# Nanobody edits against a PCRF domain-containing protein

Target, a PCRF domain-containing protein from Pseudomonadota: MSVFMEMLPVVEEQTNHWESIVDEKDALKTEIKRLNAQATQAKMDLHDLAEDLPIGWENILELANRTYAAYRDLTAARARLASFPGG

Starting nanobody (numbered sequentially along the chain): QVQLQESGGGLVQAGGSLRLSCAASGTLPSHNSMGWYRQAPGKERELVAGITRSGSTYYADSVKGRFTISRDNAKNTVYLQMNSLKPEDTAVYYCAVRVYLGGNYLDATQYWGQGTQVTVSS

A model of the two together, with the target as the first chain:
């Protein structure tokens, strides 16, 4: 009884730890997909703004800042994913 | 108002191909970009591919080399050629069009289609 009970808590704790790592990695992959969509959309908006200049010149600084932030966040998330076991 | 109608979805075996089409009806402002998104059950919608008005293309890493986006500006239609399909490509695929009204590149208007199901069996 006590040996079986002691084994059960240890096995459950290790299983929950592994599930937490797998869950965290999967959540990061999902976040990277969201960040990639945002960064790509900002890049496409910036591309179109540049082609249409001088139309929209007032938007340059804010759109550039948006694009910078999106790629900063995406790059950081990809670096975090690369540090996970199994890549 | 812009209305989008997807077509070309269906059931296909792994390794197969499908070609999605999306026609924009109504008055489409000339300054626009187009794209394809997908959503699998229980997942968030993700970008698959985008194409600018001038034809520059962008792809999700998971589809690079297998999918090709293109557009026909005379028909206001965007296409997605999907080759070497995998079960993980199974999703509802949505067409999207983004327009820049009045030189507003910060709050562009995005229109969505109703979606077309793509199912890839193993």
């Amino acid at each position: 009884m006590s040996v079986f009970m002691e084994m059960l808590p240890v096995v459950e704790e290790q299983t929950n730890h592994w599930e937490s790592i797998v869950d965290e990695k999967d959540a990061l992959k999902t976040e990277i997909k969201r960040l990639n969509a945002q960064a790509t959309q900002a890049k496409m908006d910036l591309h179109d703004l540049a082609e249409d200049l001088p139309i929209g010149w007032e938007n340059i600084l804010e759109l550039a800042n948006r694009t910078y932030a999106a790629y900063r966040d995406l790059t950081a998330a990809r670096a975090r994913l690369a540090s996970f076991p199994g890549g | 108002q812009v209305q989008l109608q997807e077509s070309g979805g269906g059931l296909v075996q792994a390794g197969g191909s499908l070609r999605l089409s999306c026609a924009a009806s109504g008055t489409l402002p000339s300054h626009n970009s187009m794209g394809w998104y997908r959503q699998a059950p229980g997942k968030e919608r993700e970008l698959v591919a985008g194409i600018t008005r001038s034809g520059s293309t962008y792809y999700a890493d998971s589809v690079k080399g297998r999918f090709t986006i293109s557009r026909d500006n005379a028909k206001n239609t965007v296409y997605l050629q999907m080759n070497s399909l995998k079960p993980e490509d199974t999703a509802v695929y949505y067409c999207a069009v983004r327009v820049y009204l009045g030189g507003n590149y910060l709050d562009a208007t995005q229109y969505w289609g109703q979606g077309t199901q793509v199912t890839v069996s193993s």

All structures and outcomes described here are computational predictions, and none has been measured.

## The CDR loops around target Asp48 and Asp52

The first mutant is H31I+R53S. The binder's His31, in CDR1, hydrogen-bonds to target Asp52, while Arg53 in CDR2 only grazes target Asp48. The pair is predicted to boost binding and becomes the incumbent. Ile31 lies against target Asp48, Glu51 and Asp52, and Ser53 hydrogen-bonds to Asp48 through both backbone and side chain. A closer fit along this acidic stretch may explain the gain, though neither edit can be credited alone.

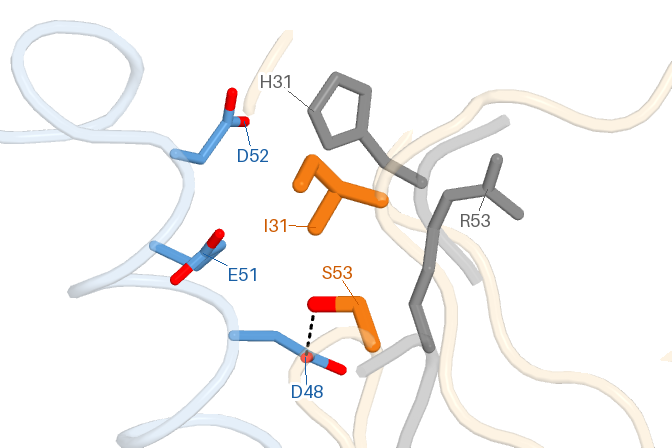
H31I+R53S beside target Asp48, Glu51 and Asp52, with old side chains in gray, new ones in orange and target residues in blue. Here and below, any dashes link polar atoms that lie close in one sampled model; the text follows the consensus of the predictions, so the two can differ.

Y105T replaces a CDR3 tyrosine that touches target Asp48, Leu49, Asp52 and Asn59, with hydrogen bonds to all but the leucine. It is predicted to be strongly deleterious, and no reliable binding pose emerges. Threonine keeps a hydroxyl but is probably too short to span these residues.

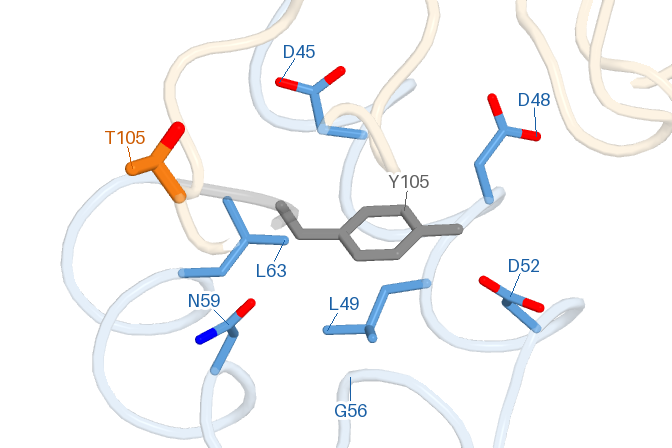
Y105T laid onto the incumbent's pose, near target Asp48, Leu49, Asp52 and Asn59.

I31H+T109I restores histidine where Ile31 meets target Asp48, Glu51 and Asp52, and changes CDR3's Thr109, which has no lasting target contact. The mutant underperforms in silico. His31 regains its hydrogen bond to Asp52 but contacts neither of the other acids, and binder Ser53 loses its backbone bond to Asp48. Since Ile109 also stays off the target, position 31 is the likelier cause.

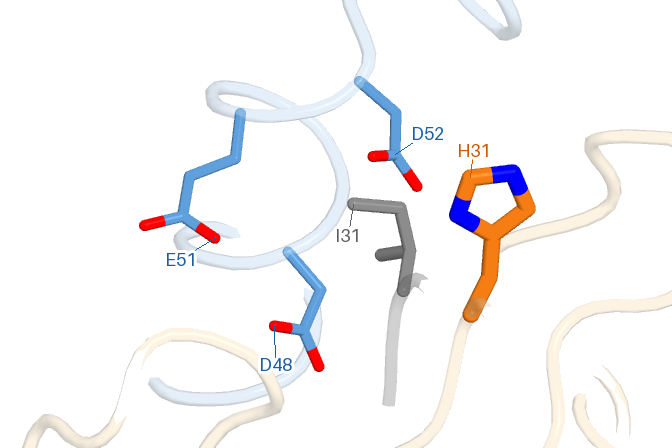
I31H with target Asp48, Glu51 and Asp52.

In N32R+Y58F, CDR1's Asn32 starts out just brushing target Asp48, and CDR2's Tyr58 rests on target Thr40, Lys43 and Met44. The combination is predicted to be neutral, so the incumbent stays. Arg32 forms a salt bridge with Asp52, and Phe58 keeps the tyrosine's contacts while adding target His47. However, binder Ile31 loses its contacts, so gains and losses may cancel.

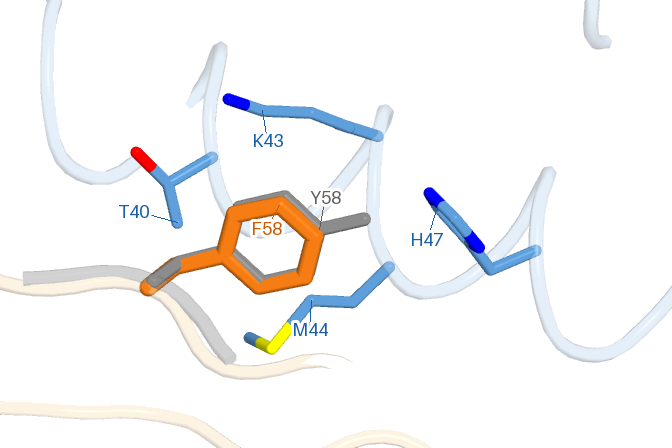
Y58F with target Thr40, Lys43, Met44 and His47.

I31N+Y100I alters Ile31, on the acidic stretch, together with CDR3's Tyr100, which lies against target Asp45 and Asp48 and hydrogen-bonds to both. This is predicted to diminish binding sharply. Asn31 makes only a hydrogen bond to Asp52, and Ile100 scarcely reaches Asp45. Isoleucine cannot donate the tyrosine's hydrogen bonds, a plausible reason for the drop, although either edit could contribute.

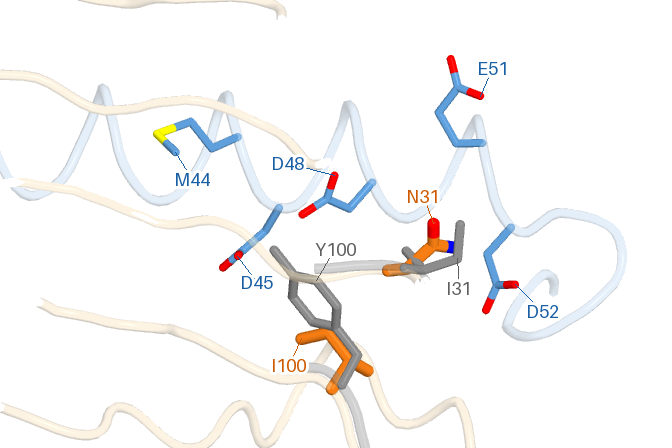
I31N+Y100I near target Asp45, Asp48, Glu51 and Asp52.

## CDR3 near target Ile55 and Asn59

G103R adds a side chain to a CDR3 glycine that only skims target Ile55, Gly56 and Asn59. It outperforms the incumbent in silico and takes its place. Arg103 forms a salt bridge with target Asp52 and leans on Ile55, while binder Leu106 gains contact with target Arg66. Arginine seems to suit a spot where an acid adjoins a hydrophobic residue, since it offers a positive tip on a long aliphatic stem.

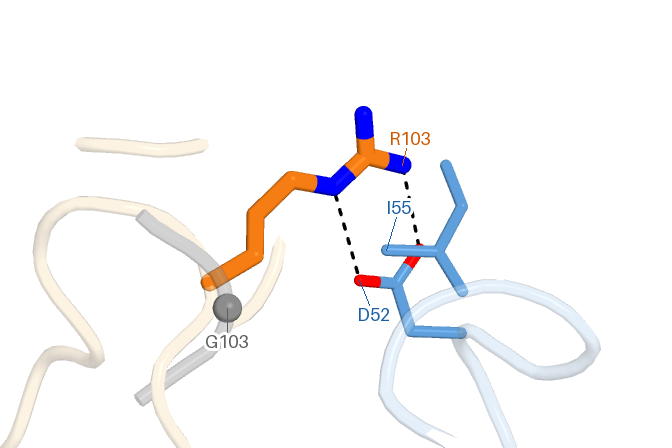
G103R with target Asp52 and Ile55.

R103P puts proline in place of the arginine that spans target Asp52 and Ile55. The edit is predicted to be highly deleterious. Pro103 makes only glancing contacts, and binder Tyr105 and Leu106 lose some packing against target Asn59 and Arg66, respectively. Besides removing the salt bridge, proline may restrict the loop's backbone and unsettle its neighbors.

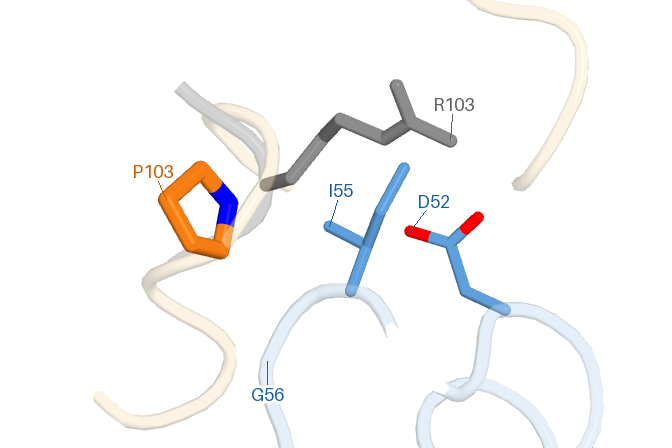
R103P with target Asp52, Ile55 and Gly56.

Y105E substitutes an acid for the binder tyrosine that covers target Asp48, Leu49, Asp52 and Asn59. In silico, it underperforms by a wide margin. Glu105 holds no stable contact with the target. The nearby aspartates probably repel it, but neutral threonine also fares badly, so loss of the aromatic side chain is the likely common cause.

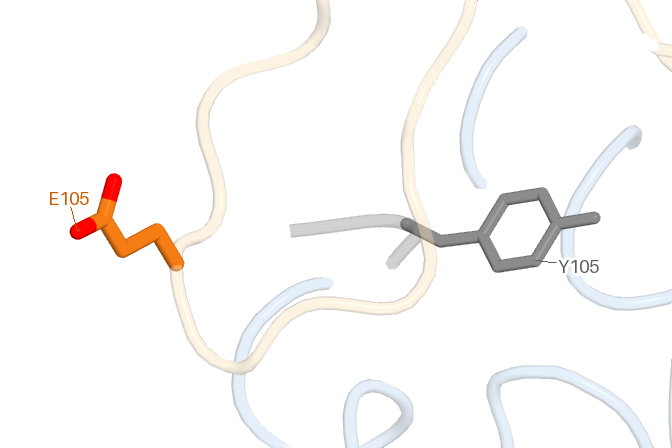
Y105E with the old binder laid onto the new pose, where no target residue is close enough to be drawn.

R103M exchanges the arginine touching target Asp52 and Ile55 for a long, uncharged residue. It is predicted to diminish binding. Met103 still rests on Ile55, and the salt bridge is the only contact lost. This suggests that the charge matters and that hydrophobic contact supplies only part of arginine's benefit.

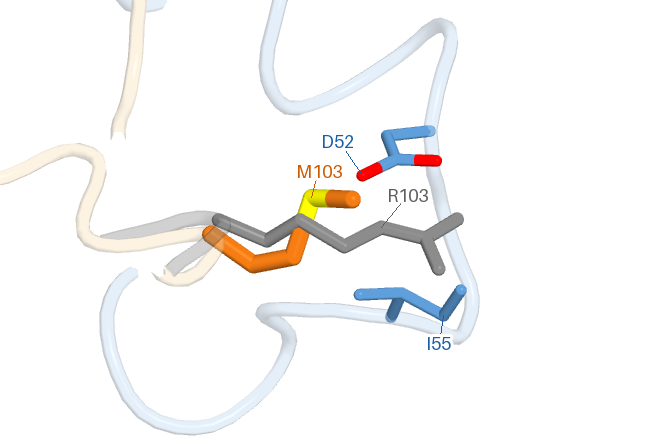
R103M with target Asp52 and Ile55.

## CDR2 and CDR1 along the target helix

S56G removes a CDR2 side chain that touches and hydrogen-bonds to target His47. Predicted binding is essentially unchanged, and the incumbent keeps its serine. Gly56 retains only marginal contact with His47. The hydrogen bond apparently adds little, perhaps because water can satisfy the same groups.

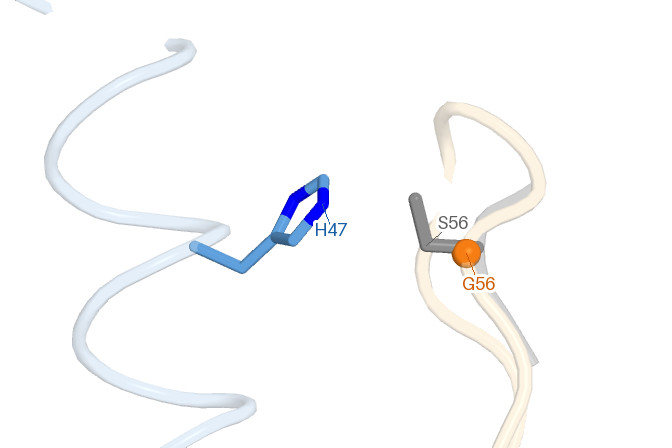
S56G beside target His47.

I31F+Q110E enlarges the binder isoleucine that meets target Asp48, Glu51 and Asp52, and puts a charge on CDR3's Gln110, which grazes target Gln41. The pair is predicted to be deleterious. Phe31 touches only Asp52, and Glu110 remains peripheral. Binder Ser33, Tyr37 and Asp61 also lose polar bonds to target Asp48, Gln41 and Arg78, respectively. The ring may fit poorly, or the added acid may be unwelcome near an acidic surface.

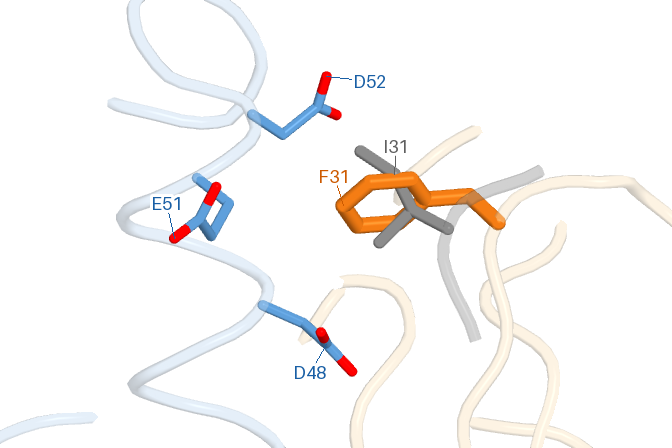
I31F with target Asp48, Glu51 and Asp52.

T52A+Y58N shrinks two CDR2 residues: Thr52, against target Met44 and His47, and Tyr58, against target Thr40, Lys43 and Met44. The mutant is predicted to be beneficial and becomes the incumbent. Ala52 keeps the threonine's contacts, while Asn58 leaves Met44 and hydrogen-bonds to Thr40. The backbones of binder Ser33, Thr57 and Tyr59 gain hydrogen bonds to target Asp48, Lys43 and Asn36, respectively. Together, the smaller side chains may let the binder settle closer to the helix.

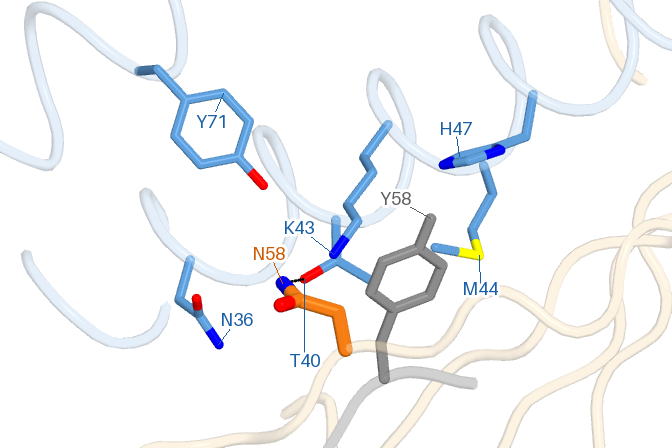
Y58N among target Asn36, Thr40, Lys43, Met44, His47 and Tyr71.

G50R+S56N changes CDR2's Gly50, in faint contact with target Thr40 and Met44, and Ser56, hydrogen-bonded to target His47. A large drop in binding is predicted. The pose shifts, with Arg50 forming a salt bridge to Asp52 and Asn56 moving to Asp45, far from their former partners. Binder Ile31 and Ser33 both lose contacts. Arginine may not fit in the glycine's space, though the asparagine could share responsibility.

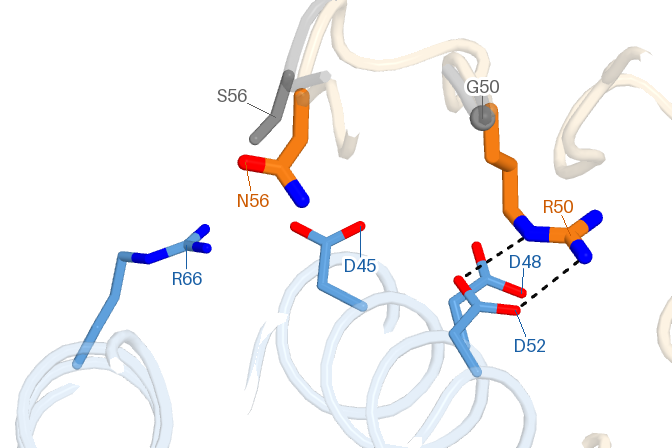
G50R+S56N with the old binder laid onto the new pose, near target Asp45, Asp48, Asp52 and Arg66.

## CDR3 along target Asp45, Asp48 and Asp52

R103G returns the binder arginine that contacts target Asp52 and Ile55 to glycine, now alongside the smaller CDR2 residues. It underperforms in silico. The salt bridge disappears, the pose moves, and binder Ile31 comes away from the acidic stretch. New contacts between binder Ser56 and target Glu51 evidently do not compensate, suggesting that Arg103 helps hold the binder in position.

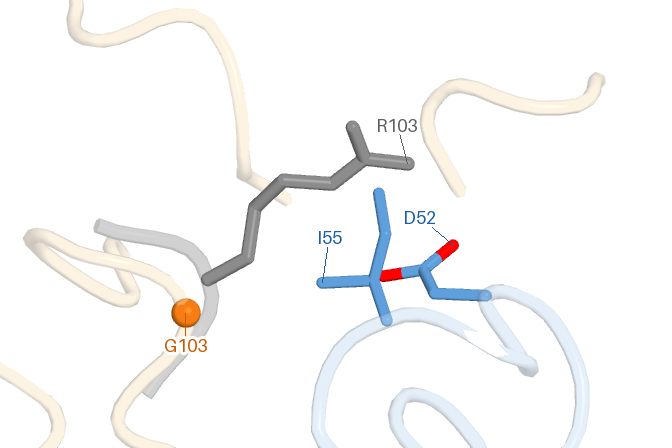
R103G with target Asp52 and Ile55.

Y100Q swaps the binder tyrosine that touches and hydrogen-bonds to target Asp45 and Asp48 for a flexible amide. It is predicted to diminish binding greatly. Gln100 finds no lasting partner, and binder Ile31 again loses its contacts. Glutamine can donate hydrogen bonds, but it probably lacks the reach and rigid surface needed here.

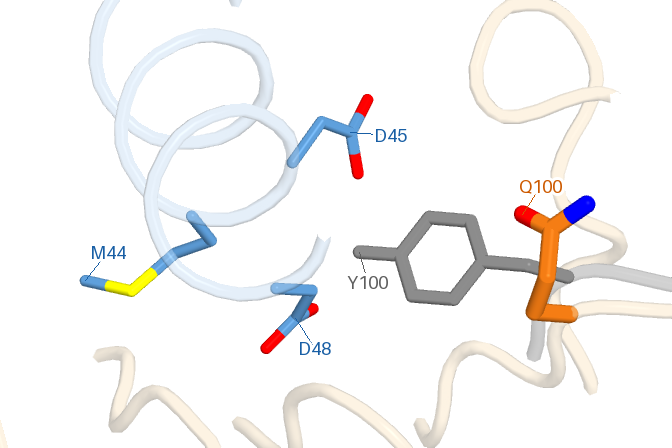
Y100Q with target Met44, Asp45 and Asp48.

I51S+Y100K changes CDR2's Ile51, which only brushes target Met44, along with Tyr100 on target Asp45 and Asp48. The mutant falls far below the incumbent in silico. Ser51 remains marginal, while Lys100 forms salt bridges with both aspartates. Binder Ser33 and Ser53 lose their backbone bonds to Asp48, and Ala52 loses contact with Met44. Charge pairing may be a poor substitute for the ring, although removing Ile51 could also loosen CDR2.

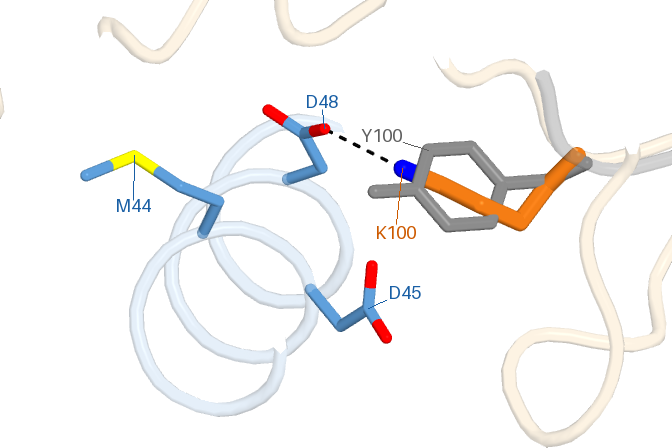
Y100K with target Met44, Asp45 and Asp48.

## The resulting nanobody

The best design carries H31I+T52A+R53S+Y58N+G103R. It far outperforms the starting nanobody in silico, and its interface is modelled with confidence.

Final sequence: QVQLQESGGGLVQAGGSLRLSCAASGTLPSINSMGWYRQAPGKERELVAGIASSGSTNYADSVKGRFTISRDNAKNTVYLQMNSLKPEDTAVYYCAVRVYLGRNYLDATQYWGQGTQVTVSS

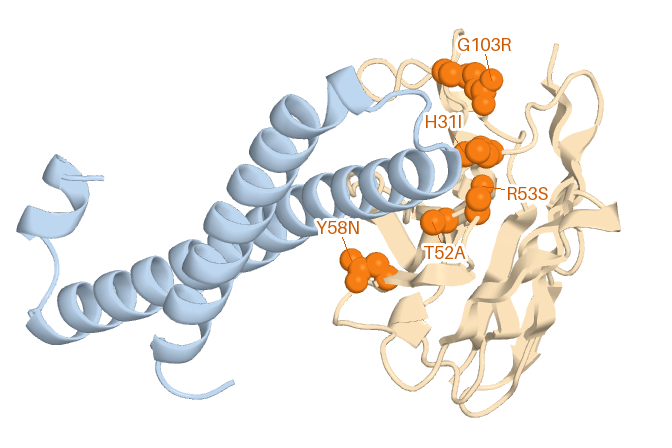
The final complex, with the target in pale blue, the binder in pale orange and side chains that differ from the start as orange spheres.

## What this target wants from a binder

The predictions favor a binder that fits closely around the target's Asp45, Asp48, Glu51 and Asp52. In CDR3, Tyr100 and Tyr105 appear central, each combining an aromatic surface with hydrogen bonds to aspartates. Every mutant replacing either fares far worse, though other aromatics are untested. Position 103 favors arginine, which reaches both target Asp52 and Ile55, over methionine, glycine and especially proline.

In CDR1 and CDR2, the predictions favor Ile31 with Ser53 at the acidic stretch, and compact Ala52 with Asn58 along target Thr40 to His47. That evidence comes from paired edits. Binder position 56 tolerates either serine or glycine.

Other modelled contacts are never edited, so their importance is unknown. They include binder Arg98 with target Asp45, Leu106 with target Leu63 and Arg66, and framework Tyr37, Glu46, Leu47 and Asp61 with target Gln41, Lys33, Ala37 and Arg78, respectively.

The predictions argue against giving up either CDR3 tyrosine, and against adding positive charge simply because the site is acidic. Mutants carrying Arg32, Arg50 or Lys100 all form new salt bridges without a predicted gain, and all lose contacts elsewhere. A new charge appears to help when it reaches its partner while leaving the surrounding fit largely intact.